# Side-chain replacements in an antibody Fv directed at a YCII-related protein

A helix-borne tryptophan was the most distinctive residue of the site on the target, a YCII-related domain-containing protein from Trebonia. Phenylalanines from the antibody's CDR-H3 loop clustered around it in the starting design. All structures and effects on binding were computed, not measured.

Target sequence: MSKFMILYRAPVSSRDQLANATPEQLEAGAAAWQAWGTKVGYALADLGAPLAHTTHVGAGAAGADGVCGFSVIEAGSADEVDTILDGHPHLQMPGASIEVLEFIPMGDL

Starting Fv: VH: EVQLVESGGGLVQPGGSLRLSCAASGFLLHLFDMNWVRQAPGKGLEWVSYIKYHFGDTYYADSVKGRFTISRDNAKNSLYLQMNSLRAEDTAVYYCARDLFFFFFVKAIAHWGQGTLVTVSS VL: DIQLTQSPSSLSASVGDRVTITCQASQDIDDYLNWYQQKPGKAPKLLIYDATKLRTGVPSRFSGSGSGTDFTFTISSLQPEDIATYYCQQDYDEDGRTFGGGTKVEIK

HC and LC denote the antibody's heavy and light chains, each numbered sequentially. Each candidate was built on and compared with the baseline, the best design up to that point.

## HC His54Val

The target was predicted to associate with HC His54Val about as readily as with the baseline. The CDR-H2 histidine had hydrogen-bonded to target Asp46 and rested against Gly48 and Phe70, whereas valine only grazed Gly48 and Ala49. Those contacts seemed dispensable here, though histidine was retained.

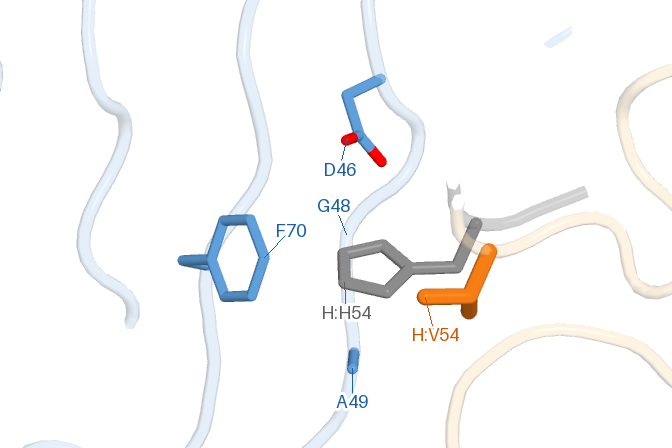
HC His54Val near target Asp46, Gly48, Ala49 and Phe70, with the old side chain gray, the new one orange and target residues blue. Each close-up shows one of several predicted models, with close polar atoms joined by dashes; the text goes by what most predictions agree on, which may be fewer bonds.

## LC Tyr49Ser

Per the model, LC Tyr49Ser probably lowered affinity sharply. This framework tyrosine had hydrogen-bonded to target Glu27, and with serine the complex could not be modelled reliably. Serine also has a hydroxyl, so the ring's reach and bulk likely mattered.

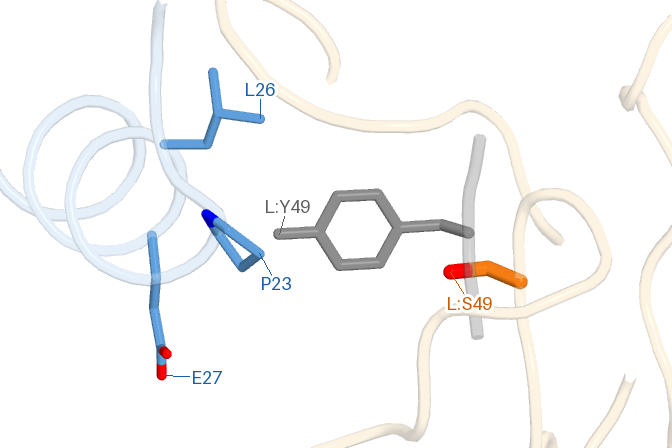
LC Tyr49Ser beside target Pro23, Leu26 and Glu27.

## HC Leu28Phe

HC Leu28Phe was a neutral change in the predictions and was not adopted. In CDR-H1, leucine had touched target Thr38 and Gly41; phenylalanine kept only Thr38. Meanwhile HC Phe104 gained contact with target Leu18 and Ala30, without net benefit.

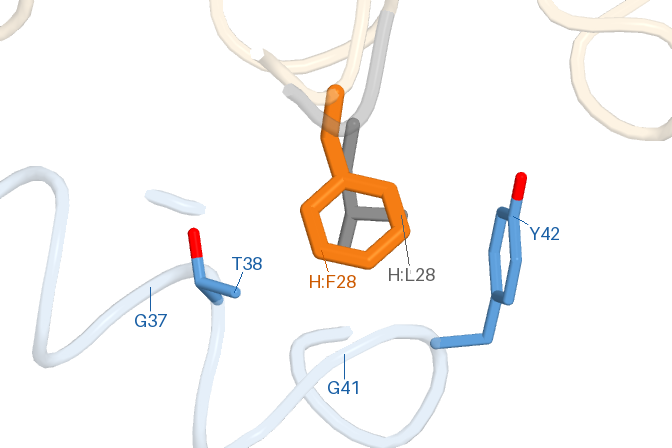
HC Leu28Phe among target Gly37, Thr38, Gly41 and Tyr42.

## HC Leu28Gly

HC Leu28Gly was predicted to leave the Fv a poorer binder, and no dependable arrangement of the complex emerged. Glycine removes the side chain that covered target Thr38 and Gly41 and makes the backbone more flexible. Since phenylalanine was tolerated, the position probably needed some hydrophobic bulk.

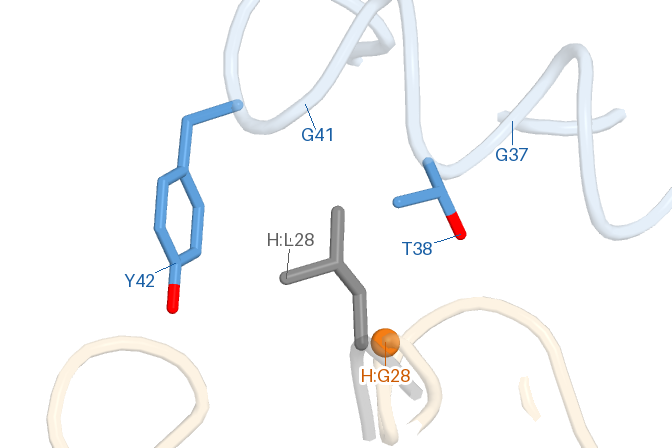
HC Leu28Gly among target Gly37, Thr38, Gly41 and Tyr42.

## LC Lys53Arg

The LC Lys53Arg variant was expected to associate less readily than the baseline. The CDR-L2 lysine had lain against target Pro23 and Leu26, while arginine merely brushed Leu18, Ala21 and Leu26. Charge was conserved, suggesting that lysine's slender chain suited this nonpolar patch better than a broad guanidinium group.

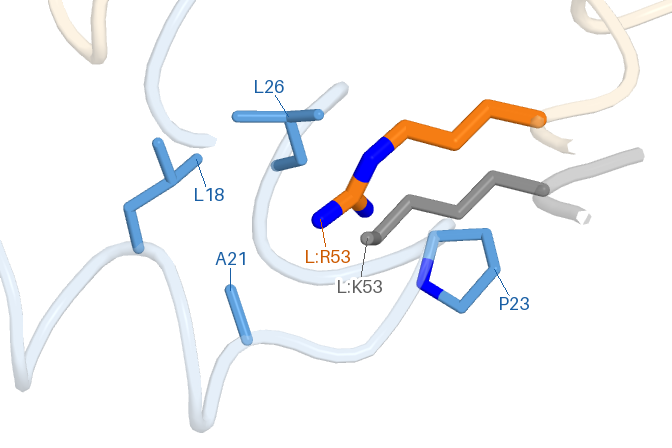
LC Lys53Arg near target Leu18, Ala21, Pro23 and Leu26.

## HC His30Trp + LC Tyr49Asn + LC Thr56Asn

HC His30Trp + LC Tyr49Asn + LC Thr56Asn greatly reduced modelled affinity and gave no trustworthy structure. Originally, HC His30 had contacted target Tyr42, and both LC residues had hydrogen-bonded to target Glu27. Losing Tyr49 was a plausible cause, given the serine result, but the replacements could not be separated.

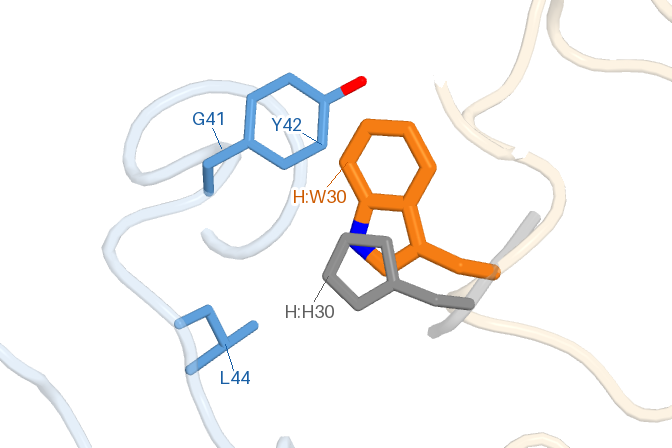
HC His30Trp near target Gly41, Tyr42 and Leu44.

## LC Asp50Gly

LC Asp50Gly came out neutral in the model and was set aside. The CDR-L2 aspartate had only skimmed target Leu18, a poor partner for a carboxylate, and glycine made no lasting contact. LC Lys53 gained a hydrogen bond to the backbone of target Ala21, to no apparent advantage.

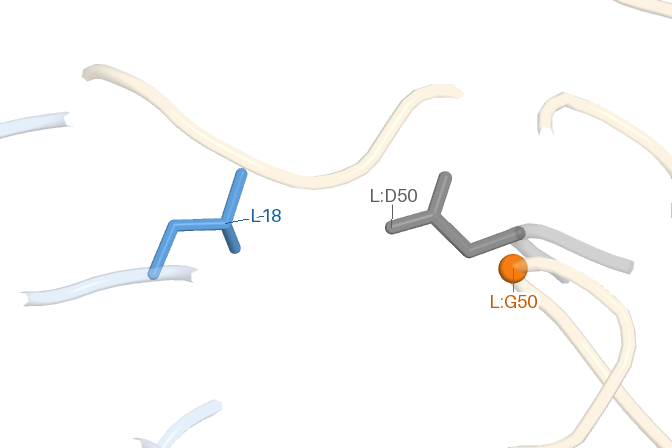
LC Asp50Gly near target Leu18.

## HC Leu100Phe

HC Leu100Phe was predicted to make the Fv a better binder and became the baseline. The CDR-H3 leucine had made no consistent target contact, but phenylalanine settled against target Glu27, and HC Phe103 gained target Pro50. The larger ring probably bridged a gap to the nonpolar stem of the glutamate.

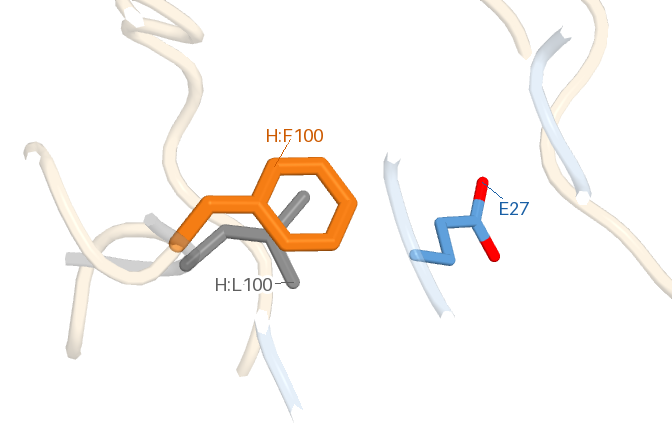
HC Leu100Phe beside target Glu27.

## HC Leu28Tyr + HC Phe100Trp + LC Tyr49Lys

HC Leu28Tyr + HC Phe100Trp + LC Tyr49Lys was predicted to associate less readily than the baseline. HC Tyr28 met target Thr38, Gly41 and Tyr42, where leucine had been only loosely engaged, and HC Trp100 added target Ala30. However, LC Lys49 lost the tyrosine's packing and hydrogen bonds around target Pro23, Leu26 and Glu27, despite a charge complementary to the glutamate. That loss may have outweighed the gains, though it was not tested alone.

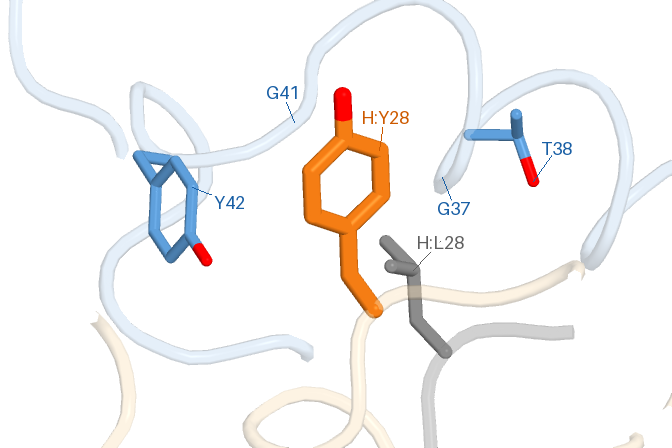
HC Leu28Tyr among target Gly37, Thr38, Gly41 and Tyr42.

## HC Phe101Asn

According to the model, HC Phe101Asn probably did not alter affinity, and it was not kept. The CDR-H3 ring had contacted target Ala30, Trp33, Gln34 and Leu47, none of which asparagine held. Neighbouring HC Phe102 picked up target Leu47, perhaps compensating.

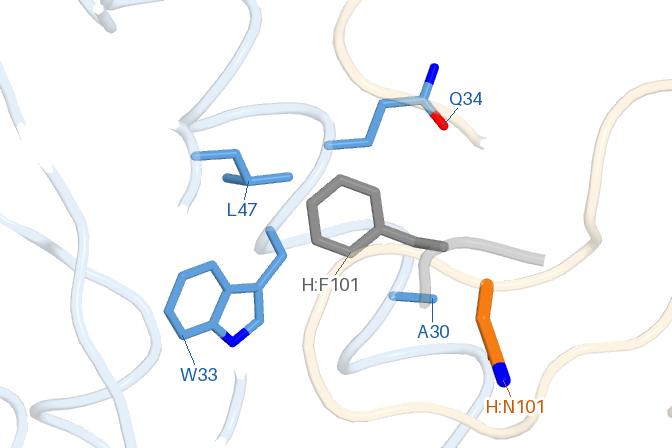
HC Phe101Asn near target Ala30, Trp33, Gln34 and Leu47.

## HC Leu31Asn + HC Asp33Asn + HC Tyr53His

HC Leu31Asn + HC Asp33Asn + HC Tyr53His was a predicted improvement and became the baseline. In CDR-H1, Asn31 touched target Gly37 and Leu47 more lightly than leucine had, and position 33 still made no stable contact. In CDR-H2, His53 kept the hydrogen bond to the backbone of target Gly48 but gave up Leu47.

Elsewhere, HC Gly26 and Phe27 engaged target Gln34, and HC His30 hydrogen-bonded to the backbone of target Leu44. CDR-H1 thus appeared better seated, although this candidate alone could not show which replacement was responsible.

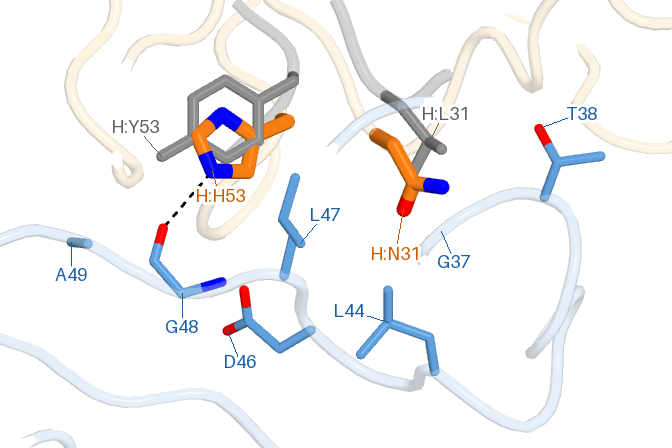
HC Tyr53His and HC Leu31Asn near target Gly37, Leu44, Leu47 and Gly48.

## HC Asn31Leu

The reversion HC Asn31Leu was predicted to yield a poorer binder. Leucine pressed more closely on target Gly37, Leu44 and Leu47, yet HC Phe27 lost target Gln34 and framework HC Asn74 lost its packing against target Tyr42. This isolated a benefit of asparagine, which probably let the surrounding residues approach the target.

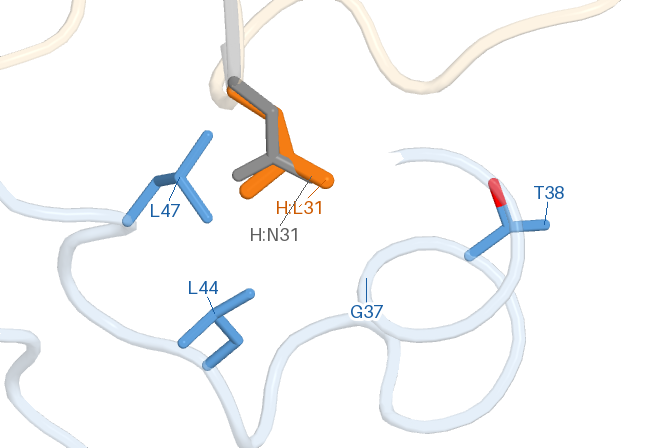
HC Asn31Leu near target Gly37, Thr38, Leu44 and Leu47.

## HC Phe105Gly

The HC Phe105Gly variant was computed to associate about as readily as the baseline, which stayed in place. The CDR-H3 ring had covered target Ser14, Leu18 and Pro50, while glycine only just reached Leu18. The contacts did not explain why this loss was tolerated.

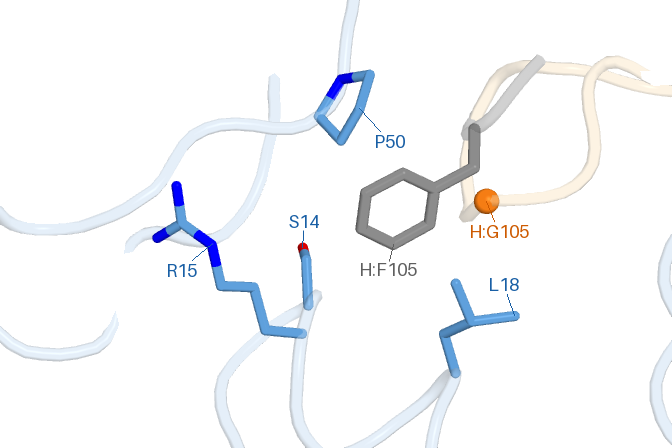
HC Phe105Gly near target Ser14, Arg15, Leu18 and Pro50.

## HC Val106Leu

Per the model, HC Val106Leu probably raised affinity, and it was carried forward. Neither residue made persistent contact with the target. However, HC Phe103 gained target Gln17, LC Tyr49 regained packing against target Glu27, and LC Thr56 reached target Pro23. Leucine may have acted indirectly, by adjusting how CDR-H3 sat beside the LC.

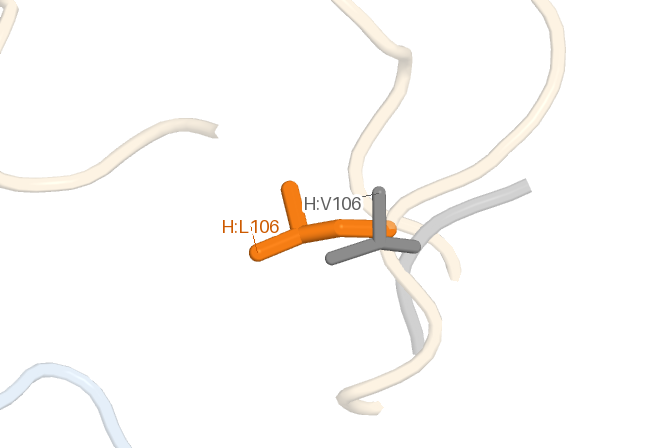
HC Val106Leu, with no target residue close enough to be drawn.

## LC Thr56Ile

LC Thr56Ile was a predicted setback. The CDR-L2 threonine had hydrogen-bonded to target Glu27 through both side chain and backbone. Isoleucine, which lacks the hydroxyl, still touched target Glu24 and Glu27 but lost those bonds, and LC Tyr49 lost its own bond to Glu27. The carboxylate evidently favored hydrogen-bond donors.

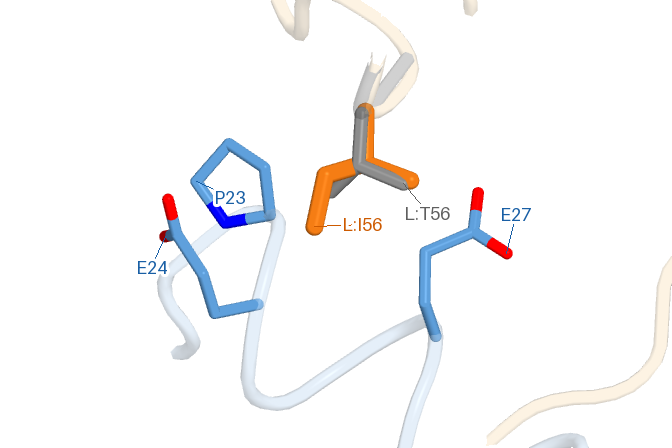
LC Thr56Ile beside target Pro23, Glu24 and Glu27.

## HC Phe101Asp

HC Phe101Asp was expected to leave the Fv a weaker binder. Aspartate contacted target Ala30 instead of Trp33 and Leu47, and HC Phe102 shifted onto those residues, abandoning target Leu18 and Leu26. Because asparagine had been tolerated, albeit in an earlier baseline, a charge in this hydrophobic patch was a likelier cause than loss of the ring.

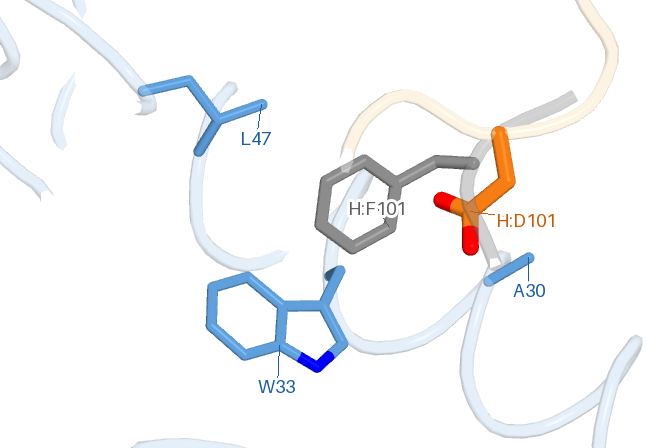
HC Phe101Asp near target Ala30, Trp33 and Leu47.

## HC His54Phe

HC His54Phe was predicted to associate far less readily than the baseline. Phenylalanine lost the hydrogen bond to target Asp46 and the contact with Phe70. The Fv also shifted position, taking HC Gly26 and Phe27 away from target Gln34. Valine had lacked the same bond without penalty, so the bulkier nonpolar ring was probably the problem.

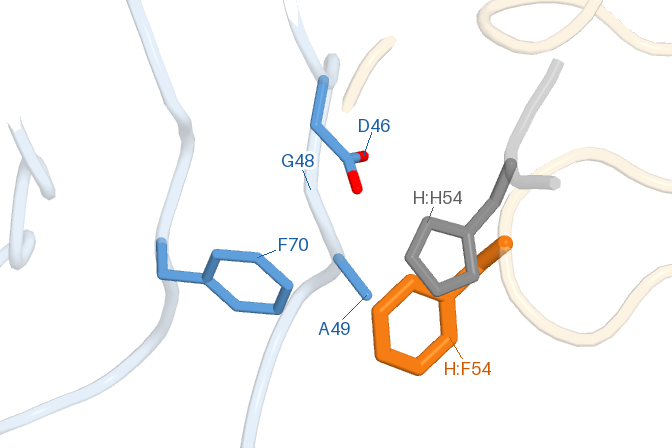
HC His54Phe near target Asp46, Gly48, Ala49 and Phe70.

## HC Asn31Phe

HC Asn31Phe markedly lowered modelled affinity. The ring added target Gly37 and Leu44 to the existing Leu47 contact, but HC Gly26 and Phe27 lost target Gln34, and HC His53 lost its bond to target Gly48. As with leucine, a larger hydrophobic side chain appeared to gain local contact at its neighbours' expense.

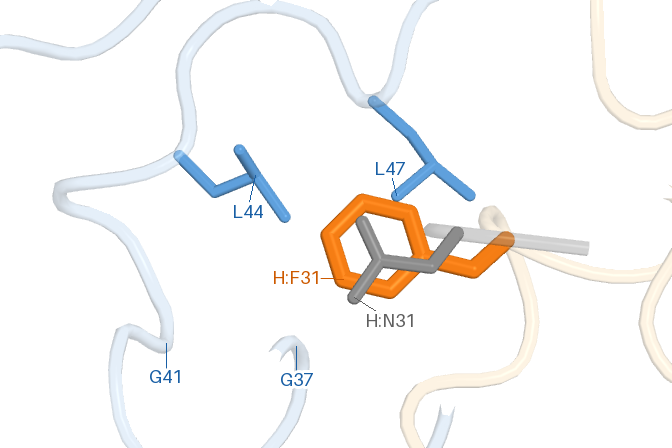
HC Asn31Phe near target Gly37, Gly41, Leu44 and Leu47.

## Final design and preferences of the site

The best design carried HC Leu31Asn + Asp33Asn + Tyr53His + Leu100Phe + Val106Leu, with the LC unchanged. It was predicted to bind far better than the starting Fv, with moderate confidence in the modelled interface.

Final Fv: VH: EVQLVESGGGLVQPGGSLRLSCAASGFLLHNFNMNWVRQAPGKGLEWVSYIKHHFGDTYYADSVKGRFTISRDNAKNSLYLQMNSLRAEDTAVYYCARDFFFFFFLKAIAHWGQGTLVTVSS VL: DIQLTQSPSSLSASVGDRVTITCQASQDIDDYLNWYQQKPGKAPKLLIYDATKLRTGVPSRFSGSGSGTDFTFTISSLQPEDIATYYCQQDYDEDGRTFGGGTKVEIK

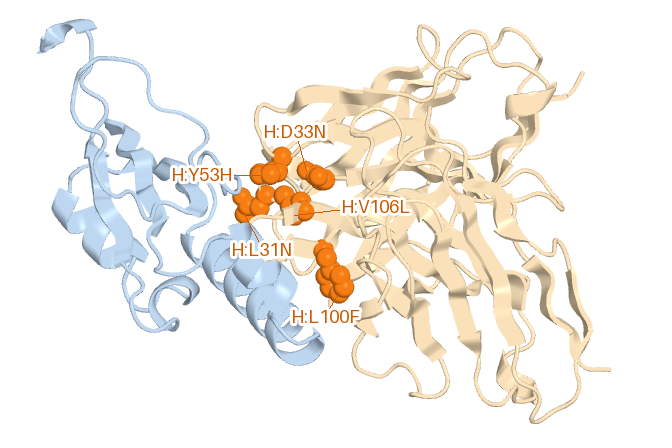
The whole final complex, with the target pale blue, the Fv pale orange and side chains differing from the start as orange spheres.

The predictions favored aromatic CDR-H3 residues over the hydrophobic surface formed by target Leu18, Leu26, Trp33, Leu47 and Pro50, although the rings at HC 101 and 105 were individually dispensable. Around target Glu27, they favored hydroxyl donors at LC Tyr49 and Thr56 and phenylalanine at HC 100, with LC Lys53 against nearby target Pro23 and Leu26. They also preferred hydrophobic bulk at HC 28, a small polar asparagine at HC 31, histidine or a compact residue at HC 54, and leucine in a supporting role at HC 106.

The model disfavored removing the LC Tyr49 ring or the LC Thr56 hydroxyl, as well as arginine at LC 53, glycine at HC 28, negative charge at HC 101, leucine or phenylalanine at HC 31, and phenylalanine at HC 54. Added contact at one position was not favored when it disturbed the surrounding interface.